Researcher: The target is protein acetyllysine N-acetyltransferase from Pseudomonadota: MFDMSQFRRIVVLTGAGISAESGLSTFRDGGGLWDNHRIDEVATPEAFDLNPDLVQRFYNQRRRAATKAQPNAAHLCLAQVEPQCEHWTLVSQNVDDLHQRAGSQHVLSMHGQLDQYLCVNCHKEGNITGELSTQDVCPHCHKVATLRPRIVWFGEMPLYLDDIMTNLMACDLFVAIGTSGTVYPAAGFVEIAKRNKAHTVMLNLDGTDNLLFDKTITGQASQIVPAYFYDELGFKR

The starting nanobody, numbered sequentially, is: QVQLVESGGGLVQAEGSLRLSCLVSGDISFYLFMGWYRQAPGKQREFVARIYSDGSTEYADSVRGRFTISKDNSKKTLYLQMGSLQPEDTAVYYCRLMAMGDYWGQGTQVTVSS

The two are predicted to dock like this:
């Protein structure tokens, strides 16, 4: 391990922009649509109750797409930086496994993961190895048609909030990547980090009007993330 | 759908006190923080006080010791107790909830006469 950057406690938040560069569509494509479906058709508990077959097919398609996608240079950079930082927290809004496949060891997937199920009857979780259907039997409680994607839908509580808040209050650097700085969660996270005197940085395709970010770098995440962490902060490739 | 409604503003003499309330309506599963912000004519909106979900609080230096933020979860209400008011505290006060969205109230006018 060579000379560390000036920041010892780093929190990184990643959003749709990092996954989009690996070819994955998100709900931010076209004003509340996700792959040509309305949010209220596929991304609420009510949608699942109303049309579970449609919802399962939608997430099966998203799961297949995520399996075919490859981590990009931004994912790989963050995974390489993790062991070089004294206290590293990576929070992902994305539901794909690209950070994990790039080698990140500790990822807080705040909106859940496509490759996991949740049983609505017994509340146990597990891995999905293939597709999920309305005919599946829960391996824990044995009830039919109780498995849903382990995804945080609109109206549901995000995961890991206590850990996220604790790390934001303690960090000396907060970096938001591939997400809007003017809406939840980045707008709230930056306010928490800034009031605790962290340096705050936005790395995004577009700039931000949120003045709580001390620095904004615009460009493709696969280019600006390595440039920031390797070239500016001095982390070793 | 989440809505925030402030009340309790008005005209008060310097050194007086005022209590602002913010009623939160709608279905909220969680929040990061709630807070009060203010905007005087011709100035940028500024932070006044914040309360986090764990109950911890934070204040702007200009109001520390004079203002107290609190909440009543059963009534879904955020409060700002303002004491020792000065003409510089004159502003529109806004309630904020940072949760699955970033929600703001309509604002309530506080005017402190000298």
């Amino acid at each position: 391990m060579f000379d560390m950057s000036q920041f010892r406690r780093i929190v990184v938040l990643t959003g749709a922009g990092i996954s989009a560069e690996s070819g994955l569509s998100t709900f931010r494509d076209g004003g509340g649509l996700w792959d040509n479906h309305r949010i209220d058709e596929v991304a609420t508990p009510e949608a699942f109750d109303l049309n579970p077959d449609l919802v399962q097919r939608f997430y099966n398609q998203r799961r297949r797409a995520a399996t075919k996608a490859q981590p990009n240079a931004a994912h790989l950079c963050l995974a390489q930086v993790e062991p070089q930082c004294e206290h590293w927290t990576l929070v992902s809004q994305n539901v794909d496994d690209l950070h994990q496949r790039a080698g990140s060891q500790h990822v807080l997937s705040m909106h859940g993961q496509l490759d996991q199920y949740l049983c609505v009857n017994c509340h146990k979780e597990g891995n999905i190895t293939g597709e999920l259907s309305t005919q599946d039997v829960c391996p824990h409680c044995h009830k039919v048609a109780t498995l849903r994607p382990r995804i945080v839908w609109f109206g549901e509580m995000p995961l890991y909030l206590d850990d996220i808040m604790t790390n934001l209050m303690a960090c000396d650097l907060f970096v938001a990547i591939g997400t809007s700085g003017t809406v939840y969660p980045a707008a709230g996270f930056v306010e928490i980090a800034k009031r605790n005197k962290a340096h705050t940085v936005m790395l995004n395709l577009d700039g931000t009007d949120n003045l709580l970010f001390d620095k904004t770098i615009t460009g493709q995440a696969s280019q600006i993330v390595p440039a920031y962490f390797y070239d500016e902060l001095g982390f070793k490739r | 759908q989440v809505q925030l409604v402030e009340s309790g503003g008005g005209l008060v003499q310097a050194e007086g006190s005022l209590r602002l309330s913010c009623l939160v309506s709608g279905d909220i599963s969680f929040y990061l923080f709630m807070g009060w912000y203010r905007q005087a004519p011709g100035k940028q909106r500024e932070f006044v006080a914040r309360i986090y979900s764990d109950g911890s609080t934070e204040y702007a230096d200009s109001v520390r010791g004079r203002f107290t933020i609190s909440k009543d979860n059963s009534k879904k209400t955020l409060y700002l107790q303002m004491g020792s008011l000065q003409p510089e505290d004159t502003a529109v006060y806004y309630c904020r909830l940072m949760a699955m969205g970033d929600y703001w109230g309509q604002g309530t006018q506080v005017t402190v006469s000298s």

All structures and binding outcomes here are computed, not measured.

What does the binder substitution M98->E do? This CDR3 methionine rests against the target's Y184, A187 and G188.

Modeller: It gives a large predicted loss, with no reliable bound pose. In this setting, a charge probably suits that mostly nonpolar patch poorly.

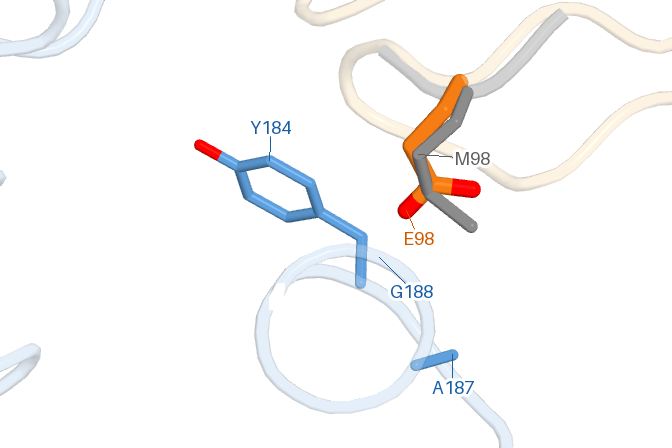
M98->E beside target Y184, A187 and G188, with the old side chain gray, the new one orange and target residues blue. Throughout, dashed lines are the polar contacts of just the one model drawn; the discussion ignores those that don't recur across predictions.

Researcher: And S29->P/E58->D/M98->E? In CDR1, S29 grazes target G155, E156 and M157, while E58 in CDR2 lies against target R195.

Modeller: That is also predicted to be very damaging. No convincing complex forms, and M98->E could account for that by itself. The starting sequence remains the working design.

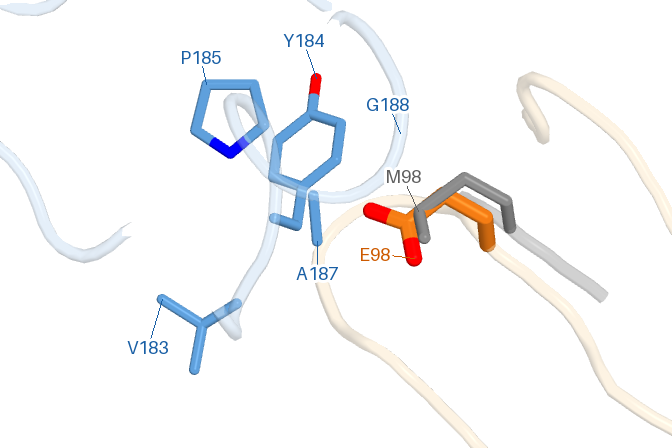
M98->E with target V183, Y184, P185, A187 and G188.

Researcher: F33 in CDR1 contacts target G188, E191 and I192. What about F33->S?

Modeller: It is predicted to weaken binding greatly. The pose becomes uncertain, plausibly because a small polar serine cannot cover the helix surface as the ring does.

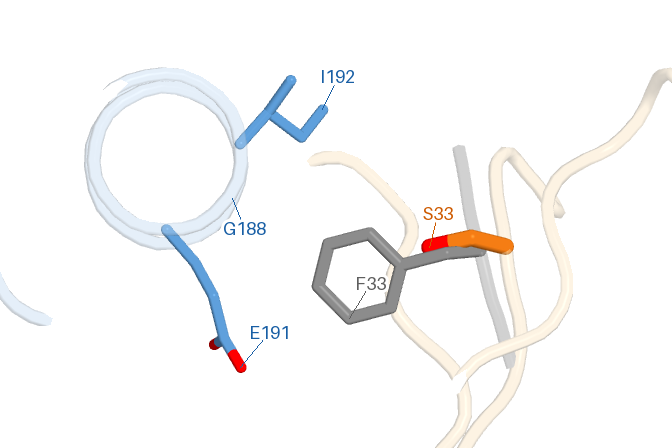
F33->S, overlaid on the earlier pose, with target G188, E191 and I192.

Researcher: How does M98->I fare against target Y184, A187 and G188?

Modeller: It is computed to be highly unfavorable, leaving no dependable pose. Being hydrophobic is apparently insufficient, and branched isoleucine may fit worse than flexible methionine.

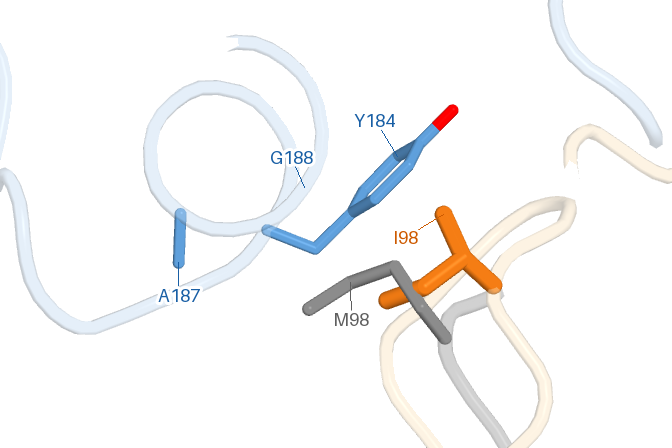
M98->I beside target Y184, A187 and G188.

Researcher: What about S29->P alone, where serine brushes target G155, E156 and M157?

Modeller: That is a predicted gain, and it becomes the working design. Proline only grazes G155, so contacts don't explain the benefit. It may stiffen CDR1 in a useful shape.

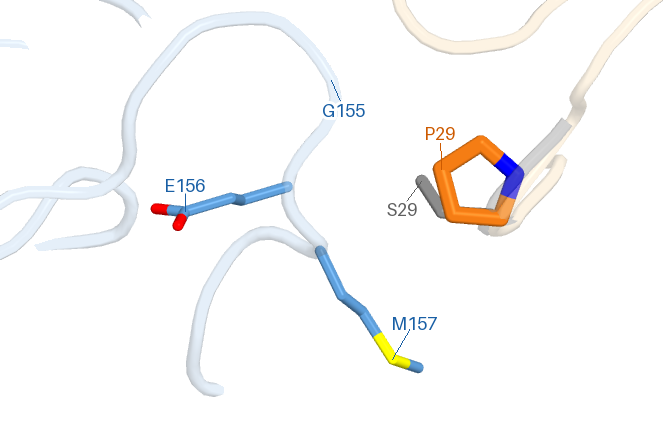
S29->P near target G155, E156 and M157.

Researcher: Y52 in CDR2 now sits against target M169, I192 and R195. What follows from Y52->H?

Modeller: Binding is predicted to weaken. The pose shifts and histidine meets target F154, while binder F30 loses target M157 and L161, and binder L32 loses target I192. The larger tyrosine may help hold the nanobody in place.

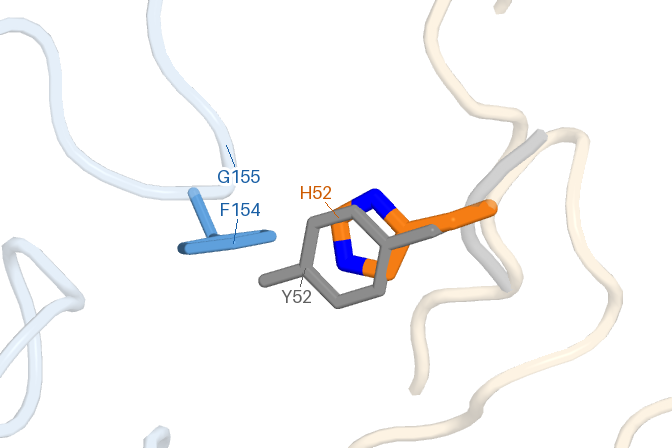
Y52->H with target F154 and G155, the old binder overlaid on the new pose.

Researcher: Consider L32->F/R96->T/M98->Y. L32 in CDR1 touches target M165, Y184, G188, F189 and I192. R96 in CDR3 forms a salt bridge with target E191, and M98 keeps its original partners.

Modeller: The predicted loss is large, with no credible pose. Two bulkier rings may crowd the interface just as the salt bridge disappears, but the effects cannot be separated.

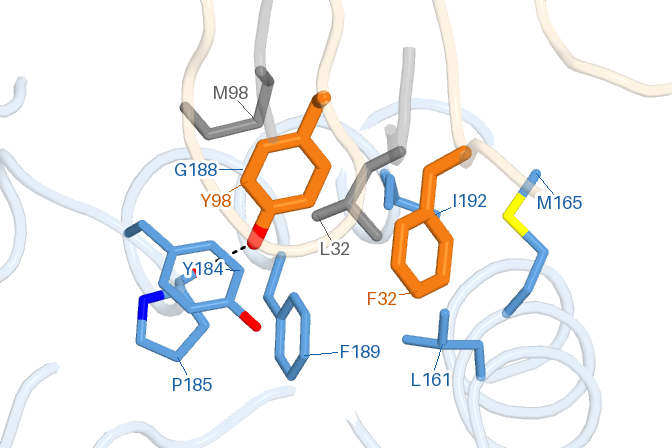
L32->F and M98->Y among target residues including M165, Y184, F189 and I192.

Researcher: D54 in CDR2 only just reaches target M169. What does D54->N do?

Modeller: It is predicted to be advantageous and joins S29->P in the working design. Asparagine still only skims M169, and binder M98 loses target Y184, so contacts offer no clear reason. Removing a negative charge near target D162 might help.

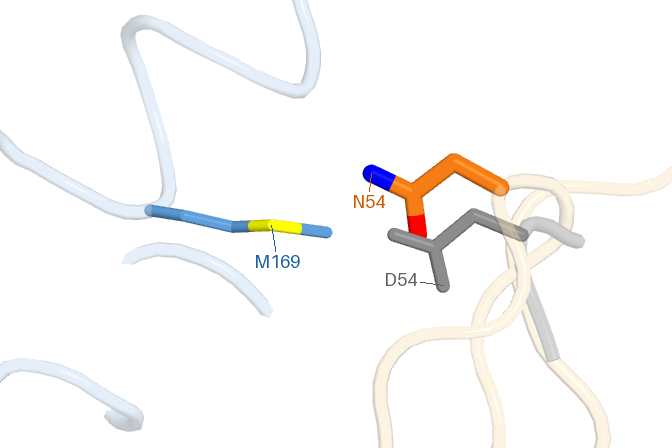
D54->N beside target M169.

Researcher: And S53->L/E58->D/M98->G? S53 in CDR2 lightly touches target M165, E58 meets target R195, and M98 covers target A187 and G188.

Modeller: Together they are predicted to be very harmful. No trustworthy pose emerges. Glycine may leave a gap and loosen CDR3, though this variant doesn't isolate it.

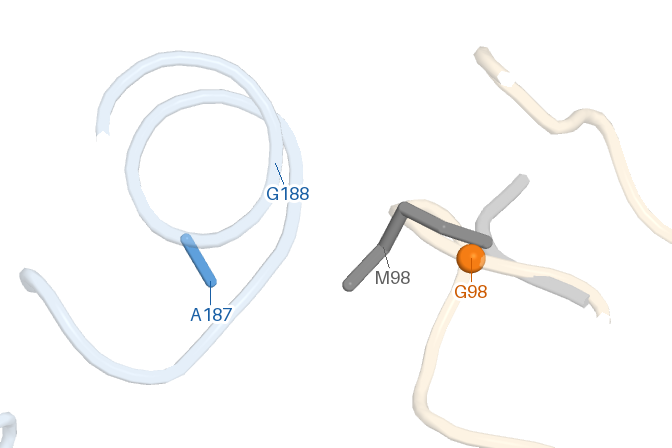
M98->G beside target A187 and G188.

Researcher: What about Y52->F, with tyrosine currently contacting target M165, M169, I192 and R195?

Modeller: It is computed to be unfavorable. Phenylalanine keeps the three hydrophobic partners but loses R195, which instead hydrogen-bonds to the backbone of binder Y59 and lies near the like-charged binder R64. The tyrosine hydroxyl may help arrange this polar edge.

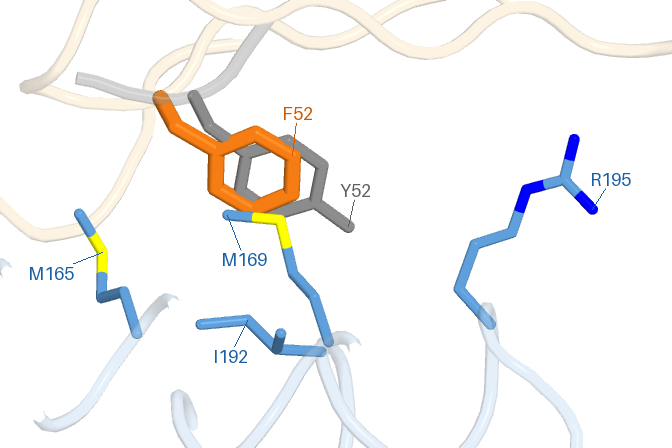
Y52->F with target M165, M169, I192 and R195.

Researcher: F33 now leans on target E191 and I192. How does F33->K do?

Modeller: A large predicted loss follows, without a settled pose. Lysine could in principle pair with E191, but both it and serine lack the broad nonpolar face this position seems to need.

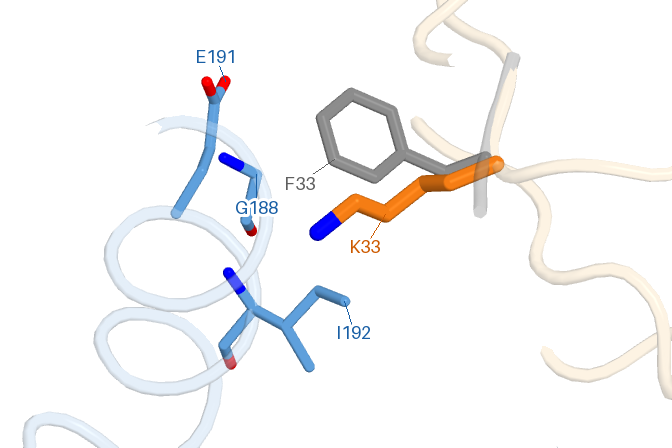
F33->K, overlaid on the earlier pose, with target G188, E191 and I192.

Researcher: And R96->Y, at the arginine paired with target E191?

Modeller: It is predicted to weaken binding sharply, and the nanobody cannot be placed reliably. Tyrosine cannot form the salt bridge, which suggests that the charge pair matters.

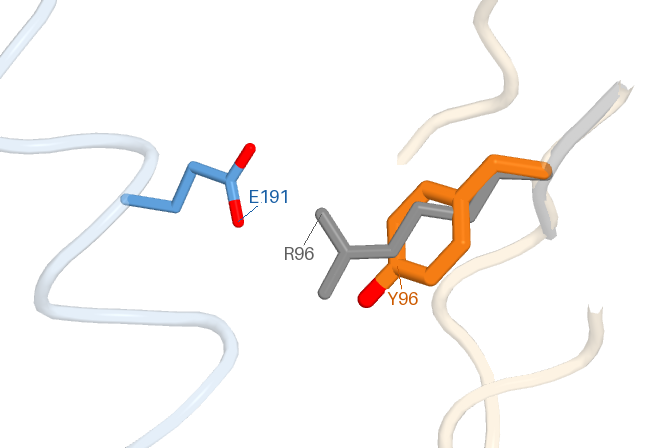
R96->Y, overlaid on the earlier pose, with target E191.

Researcher: What about S53->I/E58->D/M98->E? S53 brushes target M165, E58 rests on target R195, and M98 touches target A187 and G188.

Modeller: This combination is predicted to strengthen binding, and all three enter the working design. I53 nestles against M165, D58 makes a salt bridge with R195, and E98 contacts G188. Binder N54 also gains target D162, binder S56 gains target M169, and the binder's Y59 backbone hydrogen-bonds to R195. Binder Y37 loses its hydrogen bond to target E191.

The earlier S29->P/E58->D/M98->E variant differs from this one only in lacking I53 and N54. Their packing may therefore let the interface accommodate E98, but nothing shows that E98 itself helps.

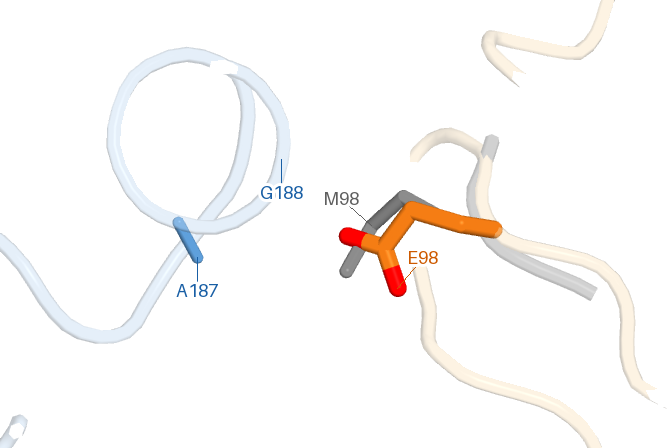
M98->E beside target A187 and G188.

Researcher: I28 in CDR1 has no consistent target contact. What does I28->V do?

Modeller: It is predicted to be harmless, with essentially no change, so the working design keeps I28. Valine makes no lasting contact either, which probably explains the indifference.

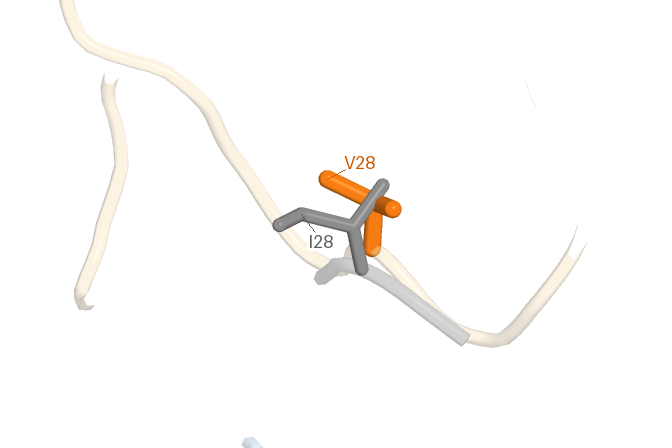
I28->V, with no target residue near enough to draw.

Researcher: How about L32->P/Y52->W/E98->Q? L32 contacts target Y184, G188 and F189, Y52 meets target M169 and I192, and E98 touches target G188.

Modeller: That set is computed to be strongly unfavorable, and no well-defined complex results. Proline could distort CDR1 or tryptophan could crowd the target's helices, but no single substitution can be blamed.

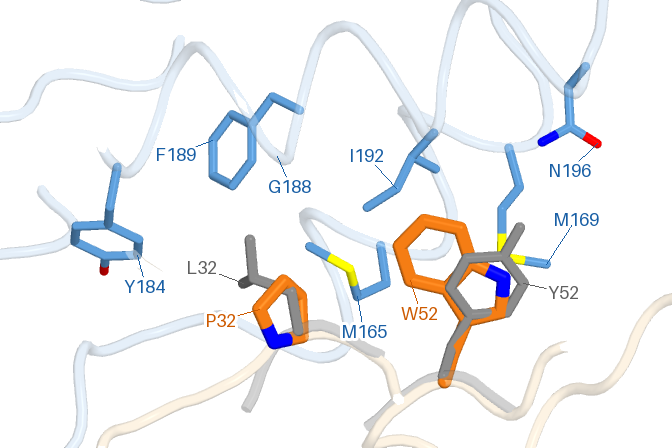
Y52->W and L32->P, overlaid on the earlier pose, with target residues including M169, Y184, F189 and I192.

Researcher: And I28->V/Y31->F/M100->E? Neither I28 nor Y31 touches the target steadily, while M100 in CDR3 lies against target Y184.

Modeller: The variant is predicted to be tolerated, about level with the working design, and is not kept. V28 and F31 make no stable contact, and E100 still meets Y184, perhaps through its methylene groups.

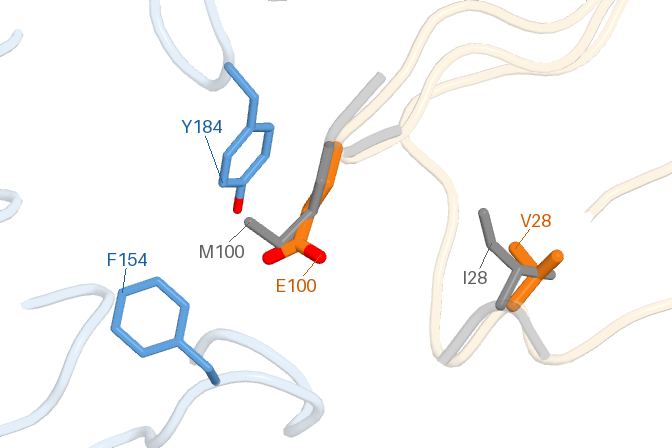
M100->E and I28->V, with target F154 and Y184.

Researcher: Which design is best overall?

Modeller: The one carrying S29->P/S53->I/D54->N/E58->D/M98->E shows a large predicted gain over the start and has a confidently modelled interface.

Its sequence is: QVQLVESGGGLVQAEGSLRLSCLVSGDIPFYLFMGWYRQAPGKQREFVARIYINGSTDYADSVRGRFTISKDNSKKTLYLQMGSLQPEDTAVYYCRLEAMGDYWGQGTQVTVSS

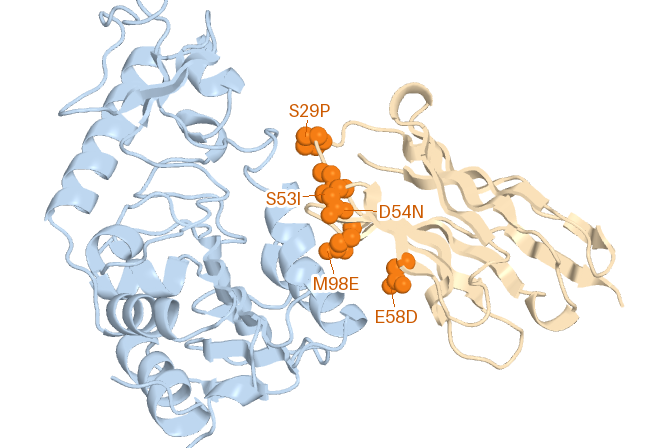
The final complex, with the target pale blue, the binder pale orange and side chains that differ from the start as orange spheres.

Researcher: What does this target want from a binder?

Modeller: The predictions favor hydrophobic cover over its helices and adjoining loops. Binder F30 lies on target M157, P158, L161 and Y184, and binder L32 on target Y184, G188 and F189. Binder F33 and Y52 place aromatic rings against target I192, with tyrosine preferred at 52, while binder I53 covers target M165.

Around that core, they favor complementary charges: binder R50 and R96 against target E191, and binder D58 against target R195. Proline is preferred at binder position 29 and neutral asparagine at 54, which hydrogen-bonds to target T166 in the final model.

In the binder, they argue against serine or lysine at 33, histidine or phenylalanine at 52, and giving up R96. Position 98 calls for caution, since methionine is successfully replaced only by glutamate, and only alongside the remodelled CDR2. Positions 28, 31 and 100 accept the substitutions tried, without predicted benefit.